Designing a minibinder against RodZ

The site on this RodZ protein, from an unclassified Candidatus Accumulibacter, posed a mixed chemical problem. Its strands exposed aromatic and aliphatic side chains beside charged ones, with largely polar loops around them. A helical, 70-residue minibinder had to cover the greasy parts while accommodating their polar neighbours. All structures and outcomes here were computed, and none was confirmed by experiment.

Target sequence: MLAPPGPSAAAAPANPAGAVVQSPGGQSQGAATINTPPAAVGDTLRLRFAEAAWIEVLDGRGEVLSTGFKPASSQQEITGQPPFSLVVGNARNVTVEYKGKTIDLESHTSKGVARLTVK

Starting binder: SNSSEAELMLVKNMQEAYNIAQKVTSEVSREGILNIGEYLYDRVKESDKYTKEQKKEAKKILKKIEKALQ

The predicted pose of the binder on its target:
Amino acid sequence: MLAPPGPSAAAAPANPAGAVVQSPGGQSQGAATINTPPAAVGDTLRLRFAEAAWIEVLDGRGEVLSTGFKPASSQQEITGQPPFSLVVGNARNVTVEYKGKTIDLESHTSKGVARLTVK
Amino acid sequence: SNSSEAELMLVKNMQEAYNIAQKVTSEVSREGILNIGEYLYDRVKESDKYTKEQKKEAKKILKKIEKALQ
């Protein structure tokens, strides 16, 4: 995520303070950026915890996006590549939203722990 | 491997369950923490990433959770 070498004529950025270093209006150009951050692309899960709960969230690449206990009266947003693998402990006190919809945890819950795939 | 990473966190998560069990007062949360502890222990038992000694230690953690919540 560092400033790359300047455009094809790298002379101006003797790499002092970045390629577009003196222009205060550089952000308004909307043109192709040399160093567009990689699209932090993915879908977002929103979780709300009414009581202390535990979660484990993996995304479709197998990345562990979150694991651990969450305090009562808290929330978390998690971004990753679907499908998500979710395990939610104390599930009756947790709400999960994805793509604007509440995900049904109850039908996937056994002994208070929900296990499901969200895609 | 990322799923192996989550699996290796199971005992750490059981220790945290015990820490929380010592502090939780809500009956809903107490039941929830016990269920979580049991789930985590079951996963430790079924894992091929833990030695028999480590599985025995995990069972001791579950017993501490149960005692804290009775």
């Amino acid at each position: 995520m560092l400033a790359p070498p300047g455009p094809s004529a790298a002379a101006a950025p003797a790499n002092p303070a970045g390629a577009v270093v003196q222009s205060p209006g550089g952000q308004s150009q909307g043109a192709a950026t040399i160093n567009t951050p990689p699209a932090a692309v993915g879908d977002t899960l929103r979780l709300r915890f009414a009581e202390a709960a535990w979660i484990e969230v993996l995304d479709g690449r197998g990345e562990v996006l979150s694991t651990g206990f969450k305090p009562a009266s808290s929330q978390q947003e998690i971004t990753g590549q679907p499908p998500f693998s979710l395990v939610v402990g104390n599930a009756r006190n947790v709400t999960v939203e994805y793509k604007g919809k509440t995900i049904d945890l109850e039908s996937h819950t056994s002994k208070g722990v929900a296990r499901l795939t969200v895609k | 491997s990322n799923s192996s990473e989550a699996e290796l966190m199971l005992v750490k998560n059981m220790q945290e369950a015990y820490n929380i069990a010592q502090k939780v007062t809500s009956e809903v949360s107490r039941e929830g923490i016990l269920n979580i502890g049991e789930y985590l222990y079951d996963r430790v038992k079924e894992s091929d990433k833990y030695t028999k000694e480590q599985k025995k230690e995990a069972k001791k953690i579950l017993k501490k959770i149960e005692k804290a919540l009775q």

Each step mutated the binder and was compared with the best design so far.

Step 1. With S29G and R43F applied, predicted binding weakened sharply. In the starting design, S29 on the binder's second helix hydrogen-bonded to target E51, and R43 formed a salt bridge with target E56. Neither glycine nor phenylalanine can make those side-chain interactions. The variant could not be placed reliably on the target, so its contacts remained unknown, and both mutations were dropped.

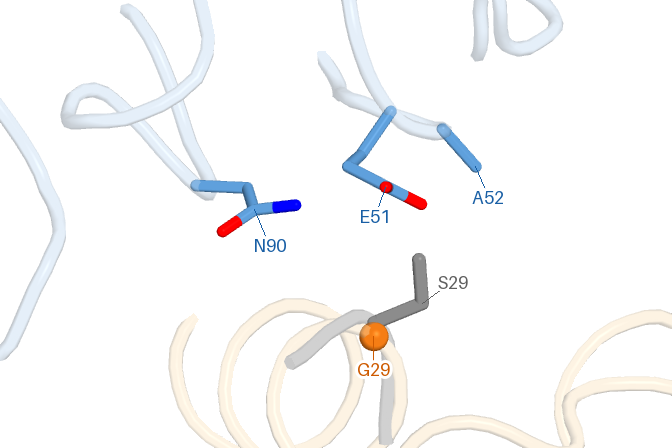
S29G overlaid on the earlier design's pose near target E51, A52 and N90, with the old side chain gray, the new one orange and target residues blue. The close-ups each come from a single predicted structure, whose polar contacts are dashed; the text counts only contacts that most of the models share.

Step 2. The complex bearing M9Q and N13D was predicted to be tighter. On the first helix, Q9 gave up the methionine's packing against target T67. D13 still lay against target W54, but its hydrogen bond moved from T67 to that tryptophan, whose ring NH plausibly suits a carboxylate. Binder N2 and A6 also lost contact with target G62 and E56, respectively. Both mutations were kept, their separate contributions unknown.

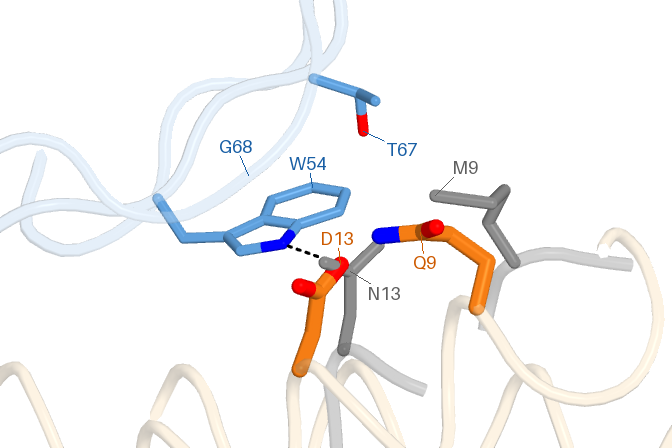
N13D and M9Q beside target W54, T67 and G68.

Step 3. Judged against the best design so far, V28L and Y39D conferred much poorer predicted binding. Binder position 28 only grazed a target loop with either side chain. Y39, on the second helix, had spread across target W54, V87, V113 and R115. Aspartate kept V113 and formed a salt bridge with R115, but lost W54 and V87, probably a poor trade on such a hydrophobic patch. The pair was discarded.

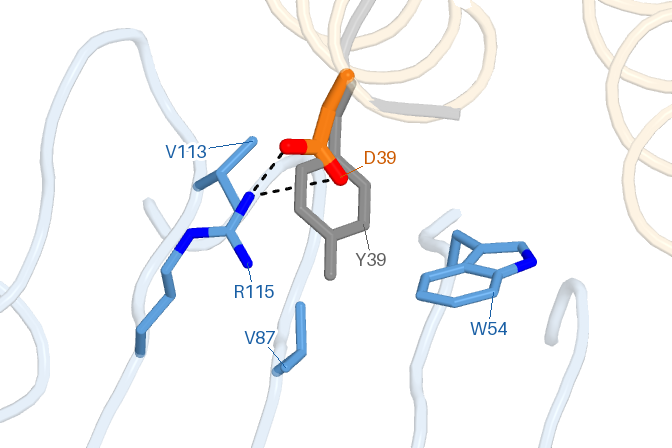
Y39D among target W54, V87, V113 and R115.

Step 4. Grafting I20Y and R43K onto the best design so far greatly loosened its modelled grip. On the first helix, Y20 retained the isoleucine's contact with target F69 and added A52, while K43 made no lasting contact in place of the salt bridge to target E56. The lost bridge may have been costly, though the tyrosine's bulk could not be cleared of blame. Neither was kept.

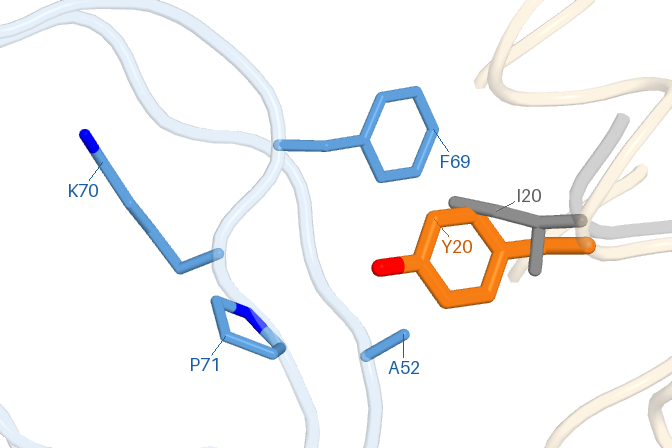
I20Y near target A52, F69, K70 and P71.

Step 5. I'd call Y39I a heavy loser for predicted binding, and it was set aside. Isoleucine still touched target V113 and R115 but, like aspartate, missed W54 and V87. Small changes around binder I33 and I36 did not compensate. This single mutation suggested that hydrophobicity alone was insufficient and that the position needed the reach and broad face of a ring.

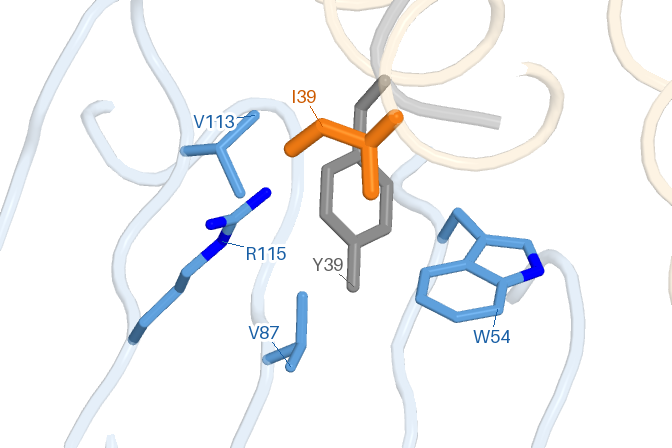
Y39I among target W54, V87, V113 and R115.

Step 6. When E16A and G32S were applied, computed binding fell steeply. Binder position 16 touched target F69 before and after, while S32 pressed against target N90, which glycine had only skimmed. Nearby, binder I36 exchanged target A53 and G89 for V113. The serine may have crowded a close approach, or alanine may have covered F69 less well. Both were rejected.

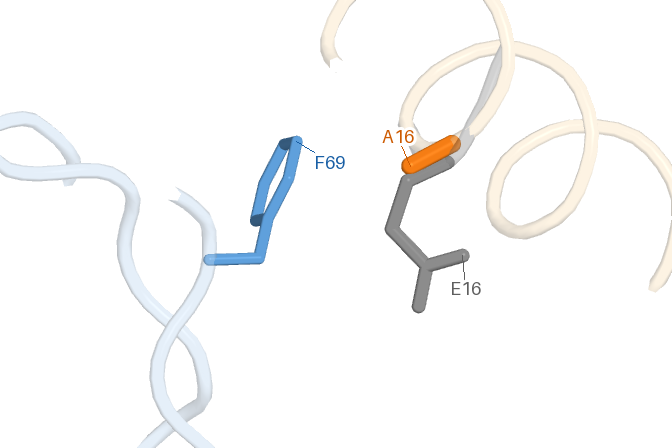
E16A beside target F69.

Step 7. The complex bearing R43K alone was predicted to be far looser, so arginine stayed. This time lysine preserved the salt bridge with target E56, and binder V28 gained contact with target R92, so the contacts did not explain the loss. Arginine's longer reach and flat, hydrogen-bonding guanidinium group may have mattered beyond its charge.

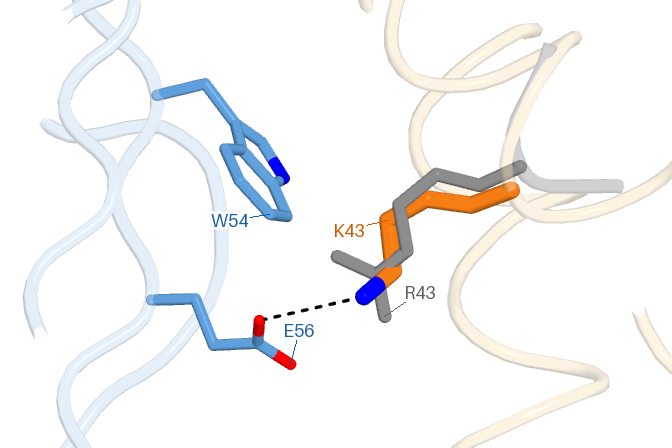
R43K near target W54 and E56.

Step 8. Against the best design so far, I36L conferred greatly diminished predicted binding and was dropped. From the middle of the second helix, I36 had nestled against target A53, W54, F69 and G89, whereas leucine met only W54 and F69. The two side chains are isomers, so shape was the likely cause: isoleucine branches at the beta carbon, and leucine one carbon farther out.

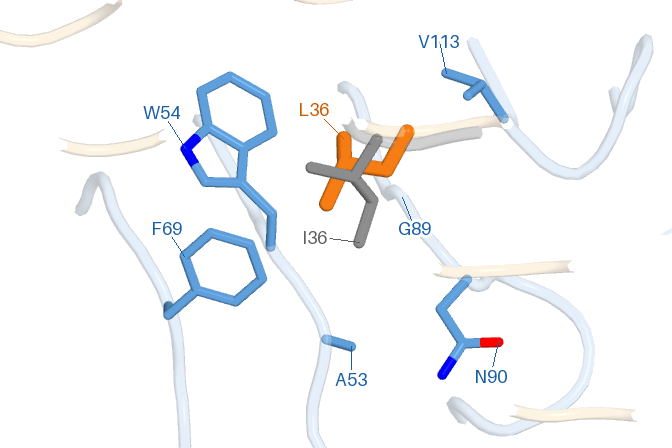
I36L among target A53, W54, F69, G89 and N90.

Step 9. Adding I20V and G32A loosened the modelled grip. The shorter V20 merely brushed target A52 and F69, where isoleucine had rested on F69. A32 met target N90, as serine had. Thinner coverage of the phenylalanine or crowding at the loop could each have accounted for the loss, and neither mutation was retained.

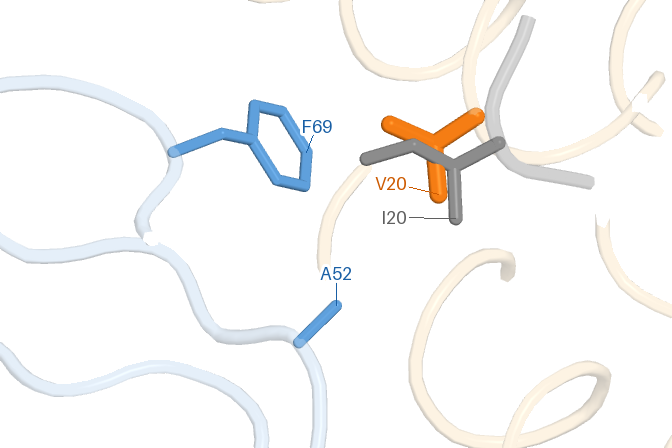
I20V near target A52 and F69.

Step 10. I'd call S3Y a winner for predicted binding, and it joined the best design so far. Near the start of the first helix, serine had made no persistent contact, but tyrosine reached target L58 and V64. Binder N2 also gained a hydrogen bond to the V64 backbone, and binder N35 met target G112. The ring probably helped by covering a hydrophobic patch at the edge of the site.

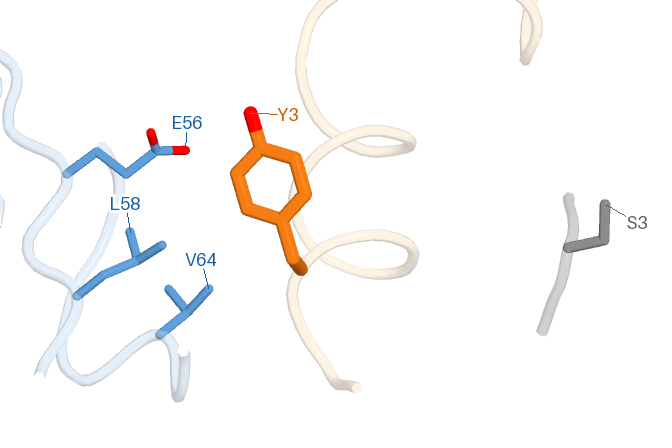
S3Y near target E56, L58 and V64, with the old binder overlaid on the new pose.

Step 11. With I33F applied, predicted binding weakened greatly. I33, on the second helix, had only glanced off target A52 and F69. Phenylalanine engaged F69 and N90, but the whole binder shifted. Despite new contacts elsewhere, binder N2 lost its hold on target V64 and Y3 left target L58. The ring seemed too large for the existing arrangement and was discarded.

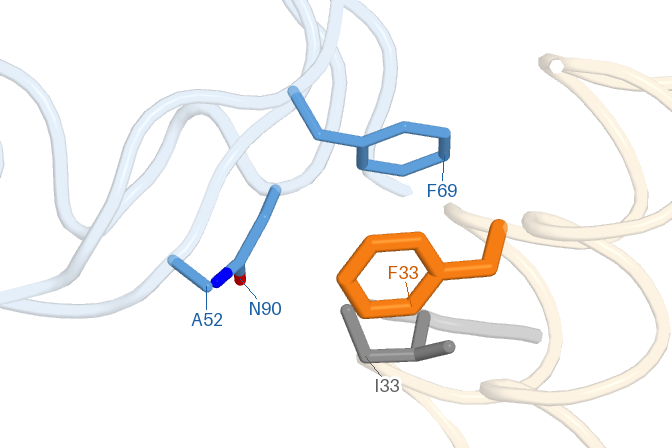
I33F among target A52, F69 and N90.

Step 12. The complex bearing N2E and D13N was expected to be much looser. E2 lost the asparagine's packing and backbone hydrogen bond at target V64, and binder Y3 and A6 left that valine too. N13 remained against target W54 but no longer hydrogen-bonded to it. The first helix thus appeared less well anchored at separate points, and both mutations were rejected.

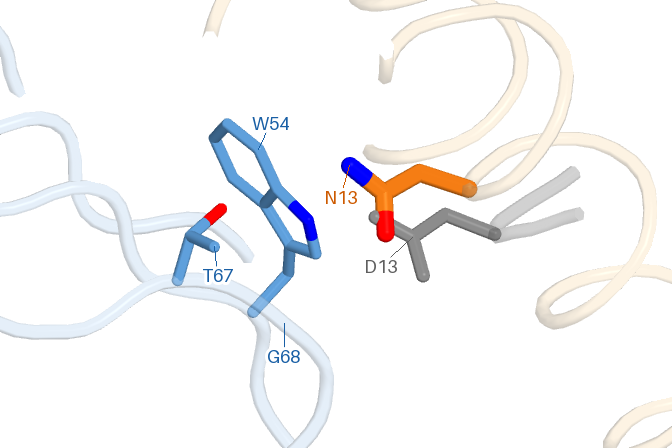
D13N beside target W54, T67 and G68.

Step 13. Compared with the best design so far, I20V and I33L conferred far weaker predicted binding. V20 again withdrew to the fringe of target A52 and F69, while L33 settled against F69. As with phenylalanine, closer contact from binder position 33 came with a loss, although here the valine may have contributed. Both isoleucines stayed.

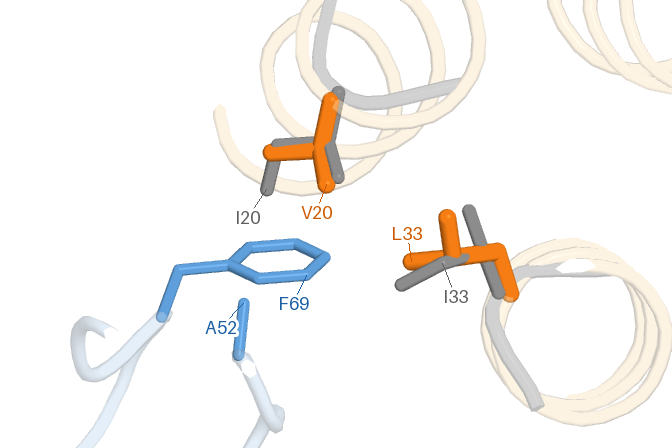
I20V and I33L near target A52 and F69.

Step 14. Grafting T25K and I36T onto the best design so far improved its modelled grip, and both were carried forward. Position 25, in a binder loop, stayed clear of the target. T36 kept target W54 and F69 but released A53, G89 and N90, while binder S29 gained packing against target E51 and a hydrogen bond to N90. Leucine had kept the same aromatic partners and fared badly, so threonine's smaller, beta-branched shape may have let the helix settle better. An indirect contribution from K25 remained possible.

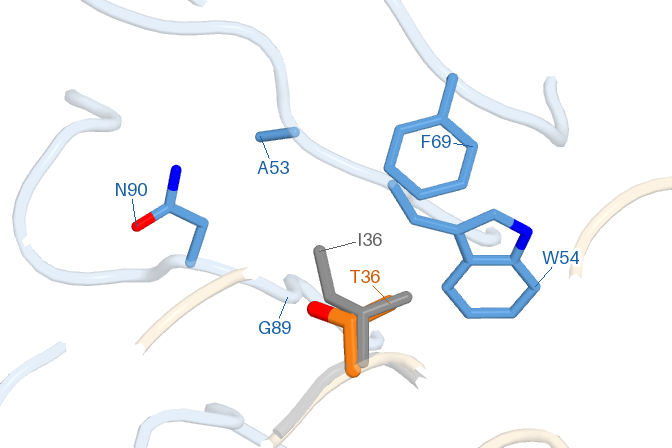
I36T among target A53, W54, F69, G89 and N90.

Step 15. I'd call V28S and E46S roughly neutral for predicted binding, and they were not adopted. Binder position 28 traded packing against target R92 for a hydrogen bond to N93, while position 46 had no stable target contact either way. This polar rim seemed to accept either kind of interaction.

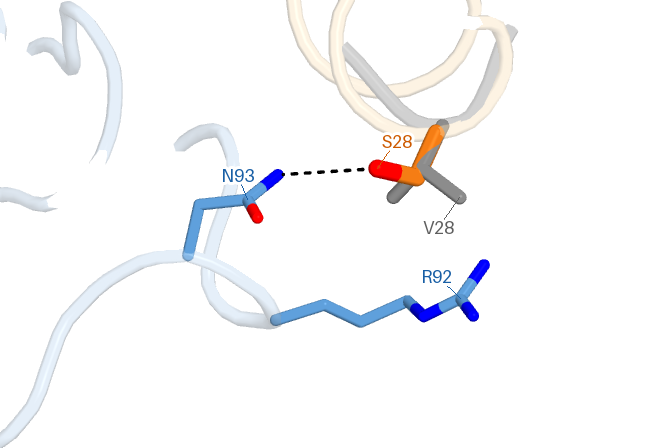
V28S near target R92 and N93.

Step 16. When D13K and T36I were applied, predicted binding dropped sharply. K13 still touched target W54 but lost the hydrogen bond, since lysine cannot accept one from the ring NH. I36 recovered target A53 and G89, binder S29 switched its hydrogen bond from target N90 to E51, and binder Y39 gained one to target E56. Isoleucine had served in earlier designs, making lysine the likelier but unproven culprit. Neither was kept.

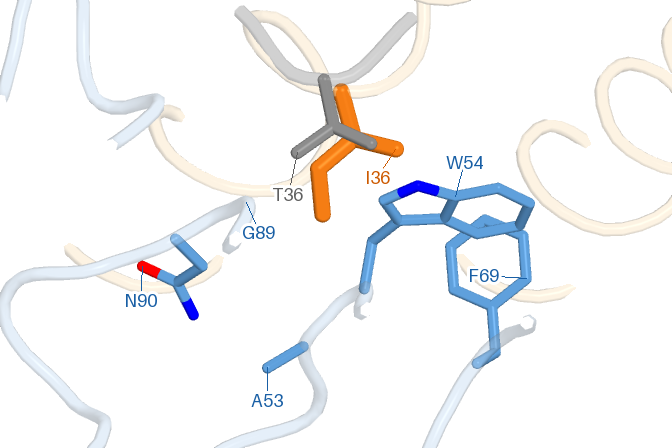
T36I among target A53, W54, F69, G89 and N90.

The best design overall came from step 14 and carried S3Y, M9Q, N13D, T25K and I36T. It was predicted to bind far better than the start, with a confidently modelled interface.

Final binder: SNYSEAELQLVKDMQEAYNIAQKVKSEVSREGILNTGEYLYDRVKESDKYTKEQKKEAKKILKKIEKALQ

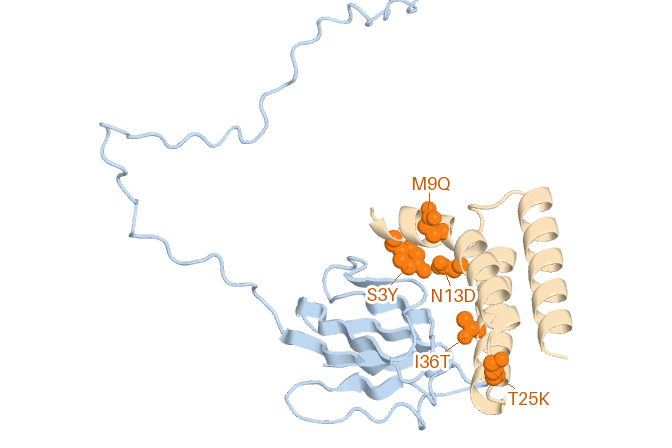
The final complex, with the target pale blue, the binder pale orange and side chains that differ from the start as orange spheres.

Taken together, the predictions favored a binder that enclosed the target's W54 and F69. Binder D13, T36, Y39 and L40 surrounded the tryptophan, while E16, A17, I20 and T36 covered the phenylalanine. Single mutations gave the firmest guidance: tyrosine at binder position 39 to span target W54, V87, V113 and R115, tyrosine at 3 to cover L58 and V64, arginine at 43 opposite E56, and a beta-branched residue at 36.

Paired mutations pointed more tentatively to aspartate at binder position 13, isoleucine at 20, glycine at 32 and threonine at 36. Binder N2, S29 and N35 supplied hydrogen bonds around the rim, to the target's V64 backbone, N90 and K111 backbone, respectively. The predictions argued against shorter side chains at binder position 39, lysine at 43, leucine at 36 and a ring at 33, even when the replacement looked conservative or made a new contact.